# Shaping an antibody against a charged site on a CBS domain protein

Charged side chains are comfortable in water, and a binder that covers them has to replace the hydrogen bonds they lose. This site, on a CBS domain-containing protein from the Terrabacteria group, mixes acidic and basic residues with small nonpolar patches, so a partner must accommodate both charge and shape.

Target sequence: MSPRAAWRLESLGFTQVFDYTAGKADWFAFGLPAEGKLAELPRAGEAARRDVPTCRLTERVGDVRTRVEAAGWDTCLVVNEEGVVLGRLRAEALGADAAALVETIMEPGPTTIRPNTLLEAITTRMQARKVDSVVVSTSDGRLVGVLFRSDAARRLADVQGASEGGV

Starting antibody Fv: VH: EVQLVQSGAEVKKPGESLKISCKGSGYTYTIGWIGWVRQMPGKGLEWMGIILILSSVTRYSPSFQGQVTISADKSITTAYLQWSSLKASDTAMYYCARLRRSGGEVEAHWGQGTLVTVSS VL: DIVMTQTPLSSPVTLGQPASISCRSSQSLDVPFVNPSLYWLQQRPGQPPRLLIYEVFIRASGVPDRFSGSGAGTDFTLKISRVEAEDVGVYYCMQKSETTWTFGGGTKVEIK

Predicted complex (target, then binder):
């Protein structure tokens, strides 16, 4: 993780938790992952998709859905100027009247998790609750990305296969 | 379960019009896109353009701008590729395709192809 | 715009031997924090194309693990660890930029 240069939202006082073998960067201001088993554990920030489309409260649904369609997504996150997550538009909302304002049809205040959340823990929770995706944000609410359960499962399987014998 | 089913093969003469179709099933057609790809006999794949279904926005490859019309009827989940006046050089296999992220995975679906033969 | 160049044009291979197909883009496909939008397609004789690999590395559902993708920047590779008879066909790399697709010229894999 901190596999590379941090995204601006992720660099607000932190570097990515590094993966010292198969995986990642520092999520903590002073608690950089050390070499060892804990530092090898994958985190939500590493598996989160960062290319999720975004939009603003004052946009019209028609413009937003064109952007979402072009990106190949079916959802959009509503953010303010600082990148703070305010809401979410799912596929059904994106199909609403083109003239509708985002603010009036969005799902406000989606649940978020932190980038340093252990990937296995959140994956288990998503499975138990039958949730396919969760929003990842900083502690001050700035968007990091969207974690899909399928991406999380794939990432966990990759790490498990690489480590061999240690399940 | 997701399928793209194309209209049947066509044999036409130069100068005739043609409209071929790509009907989708097994998914919500309200958001997404359908692309068209040409494959001339013995040749590779060429991108022709796409339509964003819900938005009705169409984007063409420069090589095909003005040569064909791409359209859709979202009420019957169908995209179209249309020529106003066919040329012999339009003889090719035509595929429709869809590629989108669904549940964190990328899914791709291709129609079976429509062979268009244009000869006198 | 972006040009995708594939090599070799033809790859005759003995059954059970590996094959390696190269794809080069005219400009870097690197994007911060996400894998490049680089895809591999297989077209068996008489069939439509089929997605093998997306985002450089990730096998599509149902694709055998003898297929693998690698690369970054401008250089990408598709490998088949042990070619089987069913792998005969033409392989294309493809770059997707929002609504624009750009295909490589194709590489024919055949059994010799």

Binder residues carry H: for the heavy chain or L: for the light chain, and target residues have no prefix. Numbering runs sequentially along each chain and follows no antibody scheme. All structures here are computed, and every effect on binding is estimated from those models, not measured. Each variant is compared with the parent sequence, the best design up to that point.

## The CDR1 loops and CDR-H2

What does F to G at position L:33 do?

Prediction: The substitution is expected to hurt, so the parent sequence stays. In CDR-L1, L:F33 rests against target R50, while the glycine variant yields no reliable model of the complex. An aromatic ring can lie along an arginine side chain, and glycine probably gives up that surface while also loosening the loop.

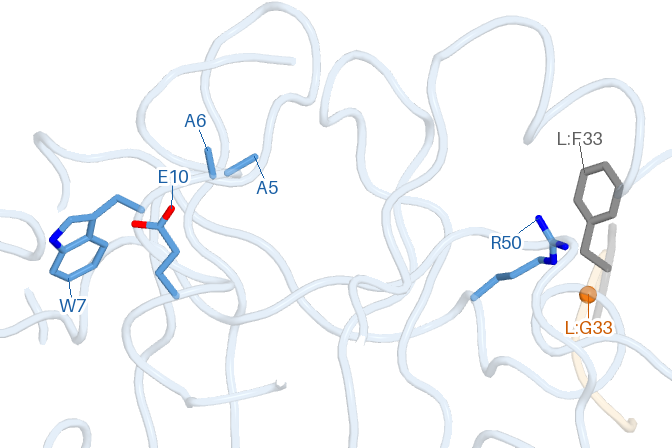
F to G at position L:33 near target W7, E10 and R50, with the old side chain gray, the new one orange and target residues blue. In every panel, a dashed line is a polar contact in that particular model; some don't hold up in repeat predictions, and the text doesn't count them.

How does G to R at position H:32 fare?

Prediction: This variant is expected to be a much weaker binder and is dropped. H:G32, in CDR-H1, hydrogen-bonds through its backbone to target E69. With arginine, the antibody cannot be placed with confidence. A side chain here may crowd the close approach to E69 or disfavor the backbone shape it requires.

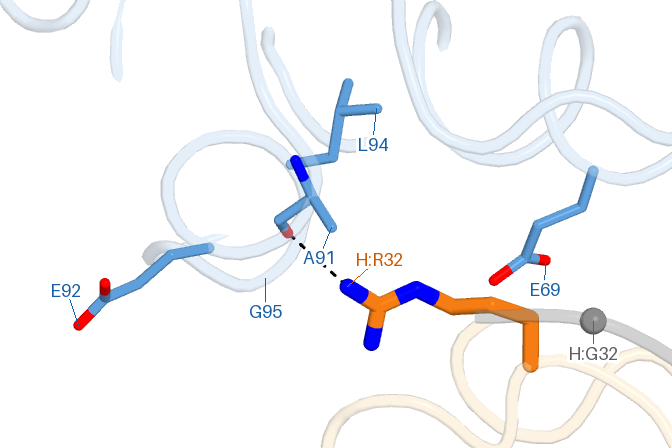
G to R at position H:32, with target E69, A91, E92, L94 and G95.

What follows from V to H at position L:34?

Prediction: The predicted effect is strongly negative, and valine stays. In CDR-L1, L:V34 sits against target D51, whereas the histidine variant has no dependable bound arrangement. Although histidine can pair with an acid, its larger, polar ring may fit poorly in the space valine occupies.

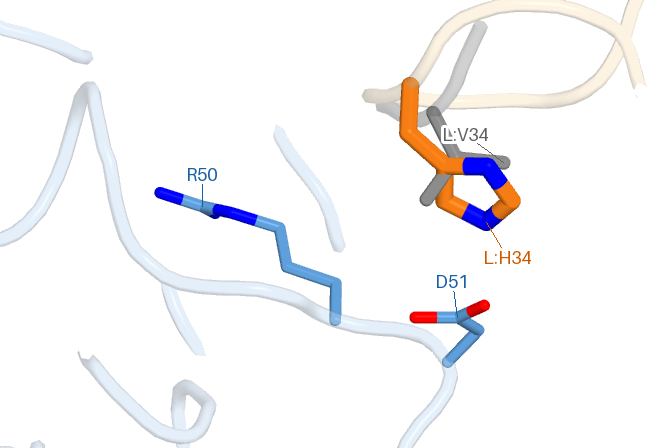
V to H at position L:34, overlaid on the parent's pose beside target R50 and D51.

What happens with L to K at position H:52?

Prediction: Lysine is predicted to be very harmful and is not kept. H:L52, in CDR-H2, covers target E69 and A70 on a helix, and the variant's placement is uncertain. The nearby acid might seem to invite a positive charge, but the contact probably depends on leucine's particular nonpolar shape.

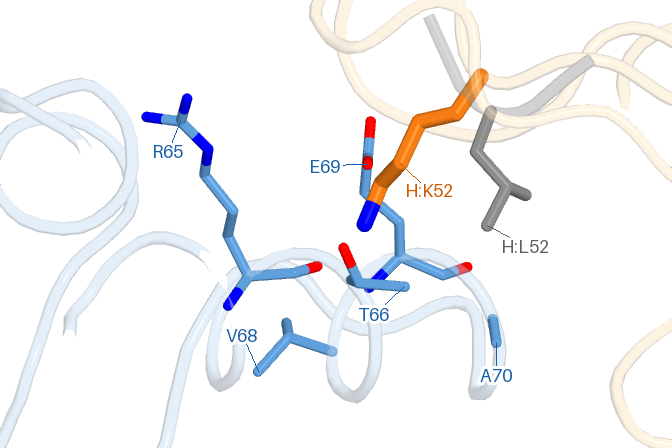
L to K at position H:52, overlaid on the parent's pose with target T66, E69 and A70.

What is the effect of W to F at position H:33?

Prediction: The substitution is predicted to be helpful, and it enters the parent sequence. Both rings only graze target E69 and G72 from CDR-H1, so the contacts do not explain the gain. The smaller ring may simply be easier to accommodate next to H:G32.

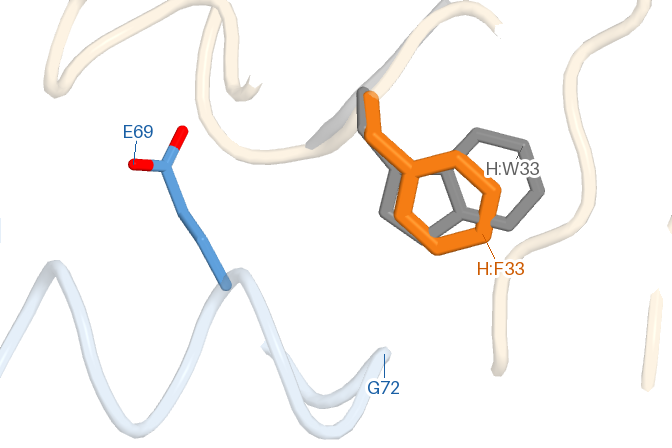
W to F at position H:33, beside target E69 and G72.

How does Y to S at position H:29 compare?

Prediction: This variant is expected to be a stronger binder and becomes the parent sequence. The CDR-H1 tyrosine has no consistent contact with the target, and serine just brushes target A91. Elsewhere, H:K74 comes near target R65, a pairing of like charges. Neither change clearly accounts for the improvement.

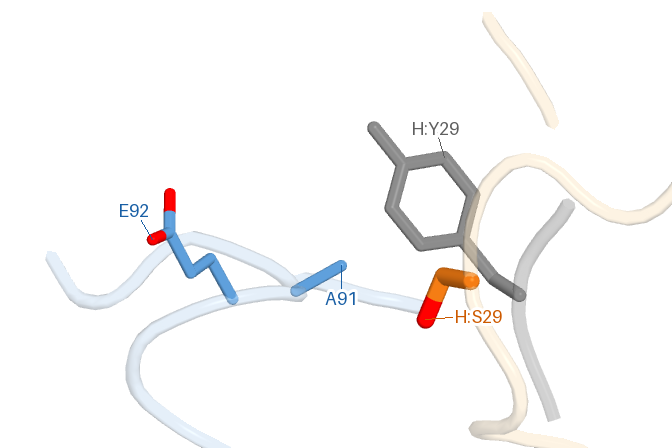
Y to S at position H:29, near target A91 and E92.

What comes of I to T at position H:31?

Prediction: Threonine is expected to hurt badly, so isoleucine remains. H:I31 of CDR-H1 nestles against target V68, E69, D74 and L94, while threonine makes only glancing contact with E69, W73 and D74. The shorter, more polar side chain apparently fails to fill the patch lined by nonpolar V68 and L94.

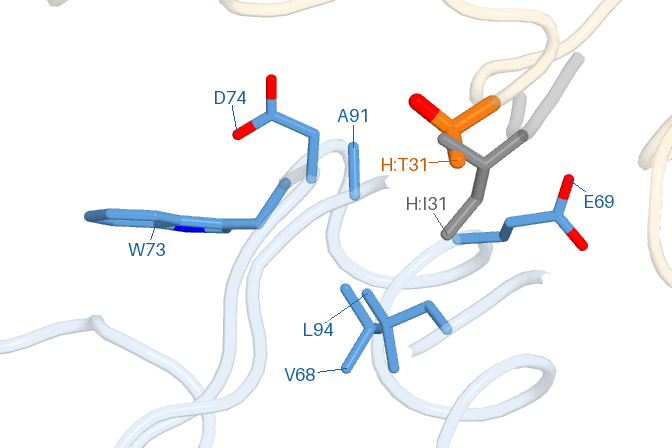
I to T at position H:31, among target V68, E69, W73, D74 and L94.

What about G to N at position H:32?

Prediction: Asparagine is predicted to be very harmful, and glycine is retained. The parent's backbone hydrogen bond to target E69 gives way to a complex too uncertain to interpret. Since a modest neutral residue fails as arginine does, the likely constraint is space or backbone geometry more than charge.

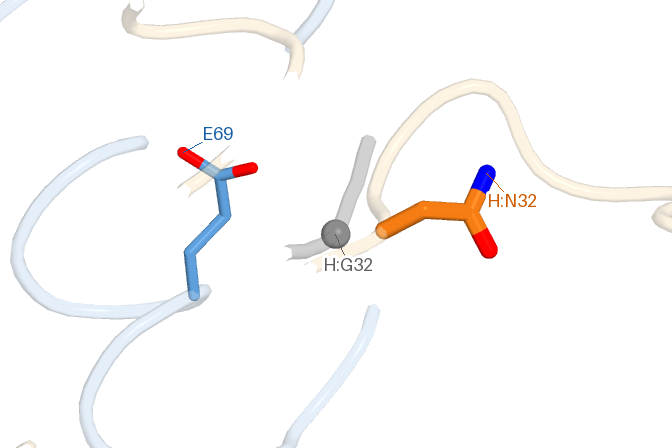
G to N at position H:32, next to target E69.

## The CDR3 loops

What does E to Y at position H:105 change?

Prediction: The predicted effect is neutral, leaving the parent sequence as it is. H:E105 of CDR-H3 forms a salt bridge with target R154 in the starting design, but in the current parent it only skims S150 and R154. Tyrosine leans on S150, which seems to add little overall.

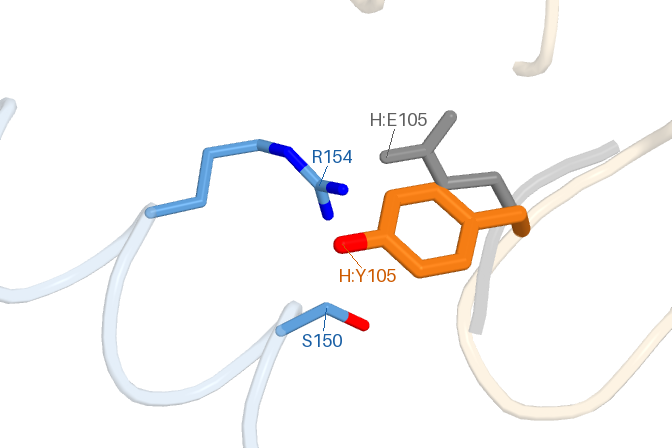
E to Y at position H:105 near target S150 and R154, with the parent overlaid on the variant's pose.

How does R to K at position H:100 fare?

Prediction: Lysine is predicted to be harmless but offers no gain, so arginine stays. Both residues form a salt bridge from CDR-H3 to target D74. This suggests that either positive group can serve, provided it reaches the acid.

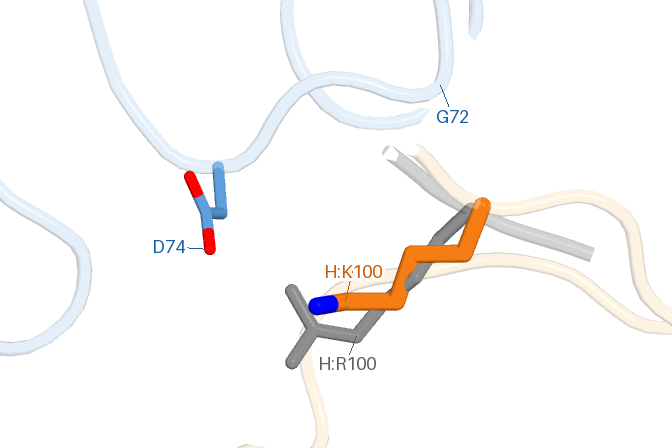
R to K at position H:100, with target G72 and D74.

What happens with K to Y at position L:96?

Prediction: The substitution is expected neither to help nor to hurt, and is not carried forward. From CDR-L3, lysine and tyrosine each hydrogen-bond to the backbone of target A70, so an amine and a hydroxyl appear interchangeable here. H:I31 loses its contact with target V68 at no evident net cost.

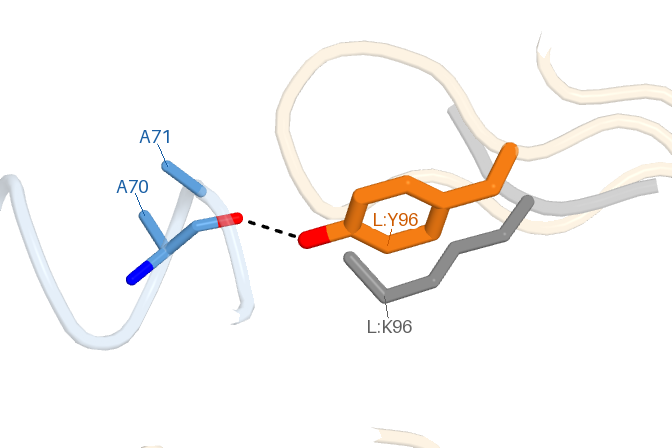
K to Y at position L:96, beside target A70 and A71.

What follows from R to E at position H:100?

Prediction: This variant is expected to be a weaker binder and is set aside. The salt bridge to target D74 disappears, and glutamate finds no lasting partner. Elsewhere, H:I31 trades target V68 for A91, H:E105 gains a salt bridge to target R154, and H:K74 leaves target R65. Taken with the lysine result, the loss points to a preference for positive charge opposite D74.

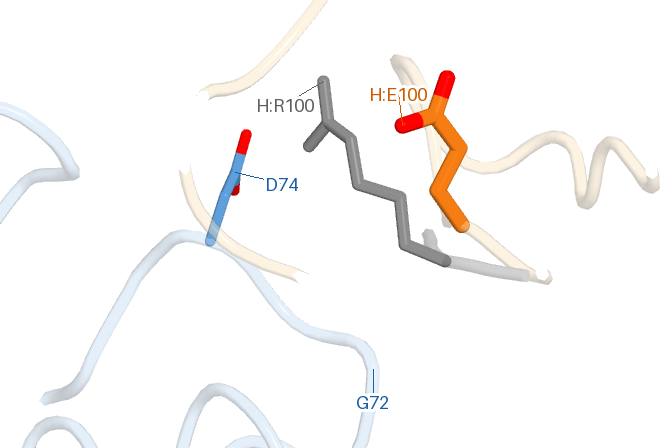
R to E at position H:100, with target G72 and D74.

## The CDR2 loops

What is the effect of S to Q at position H:55?

Prediction: Glutamine is expected to hurt greatly, and serine stays. In CDR-H2, H:S55 lies against target T66, hydrogen-bonds to T66 and E69, and also holds E69 through its backbone. No trustworthy pose emerges for the variant. Glutamine can form hydrogen bonds too, but is probably too long to make them at such close range.

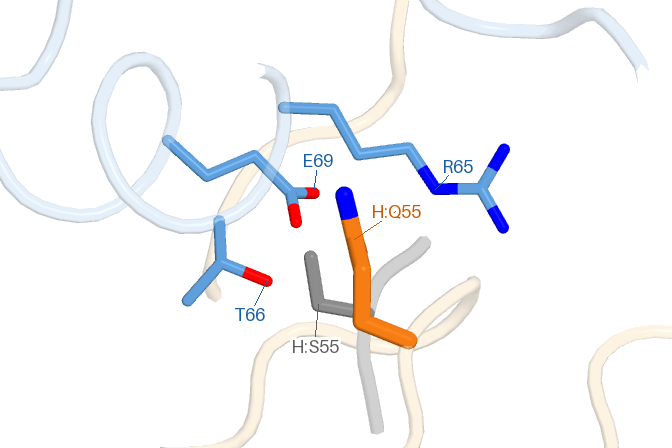
S to Q at position H:55, overlaid on the parent's pose with target R65, T66 and E69.

How does E to Q at position L:55 compare?

Prediction: The predicted effect is positive, and glutamine joins the parent sequence. L:E55 in CDR-L2 forms a salt bridge with target R49, whereas glutamine only lightly meets target D51. The pose shifts: H:R101 gains a salt bridge to D51, the H:G104 backbone hydrogen-bonds to R49, and H:F33 settles on target A70. Packing of H:I31 on target V68 and of H:S55 on target T66 is lost, as is the like-charge approach of H:K74 to target R65. Removing the negative charge may let the binder sit more comfortably near acidic D51, with the new contacts outweighing the old bridge.

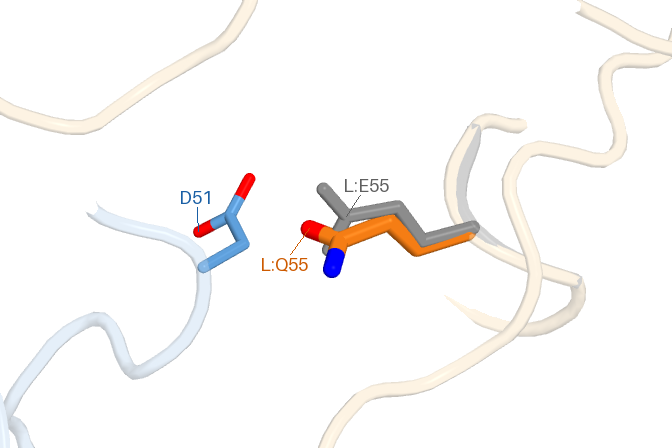
E to Q at position L:55 near target D51, with the parent overlaid on the variant's pose.

What does L to I at position H:52 do?

Prediction: This variant is expected to be a far weaker binder, so leucine is kept. H:L52 now presses against target T66, E69 and A70, while isoleucine leaves the binding mode unresolved. Isoleucine is similarly nonpolar but branches closer to the backbone, which suggests that shape matters here as well as polarity.

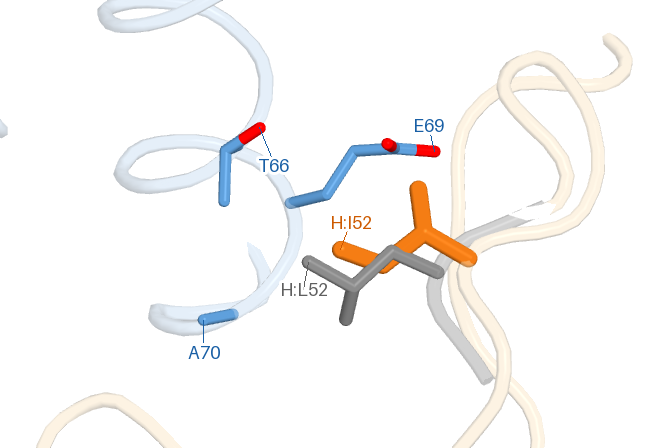
L to I at position H:52, overlaid on the parent's pose with target T66, E69 and A70.

## The whole interface

The best design carries Y to S at position H:29, W to F at position H:33 and E to Q at position L:55. Its interface is modelled with confidence, and it is expected to be a much stronger binder than the starting antibody.

Final sequence: VH: EVQLVQSGAEVKKPGESLKISCKGSGYTSTIGFIGWVRQMPGKGLEWMGIILILSSVTRYSPSFQGQVTISADKSITTAYLQWSSLKASDTAMYYCARLRRSGGEVEAHWGQGTLVTVSS VL: DIVMTQTPLSSPVTLGQPASISCRSSQSLDVPFVNPSLYWLQQRPGQPPRLLIYQVFIRASGVPDRFSGSGAGTDFTLKISRVEAEDVGVYYCMQKSETTWTFGGGTKVEIK

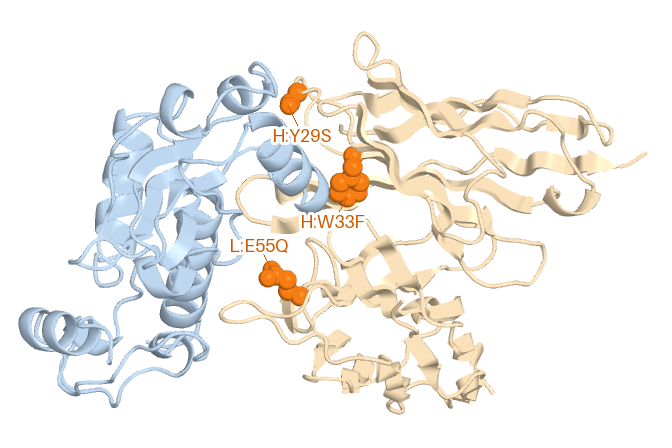
The final complex, with the target pale blue, the binder pale orange and the side chains that differ from the start as orange spheres.

The predictions favor a close fit around target E69, which takes hydrogen bonds from the backbones of H:G32, H:I53, H:L54 and H:S55. They prefer glycine at H:32, a small serine at H:55, leucine specifically at H:52 and nonpolar isoleucine at H:31. In CDR-L1, they favor compact valine at L:34 and phenylalanine over glycine at L:33.

Among the charged contacts, the models favor arginine or lysine at H:100 and neutral glutamine at L:55, in a pose where H:R101 pairs with target D51. Smaller residues are preferred at H:29 and H:33, while H:105 and L:96 each tolerate tyrosine. The predictions argue against an acid at H:100, and most strongly against enlarging H:G32, H:S55 or L:V34, making H:I31 smaller and polar, or changing the branching of H:L52.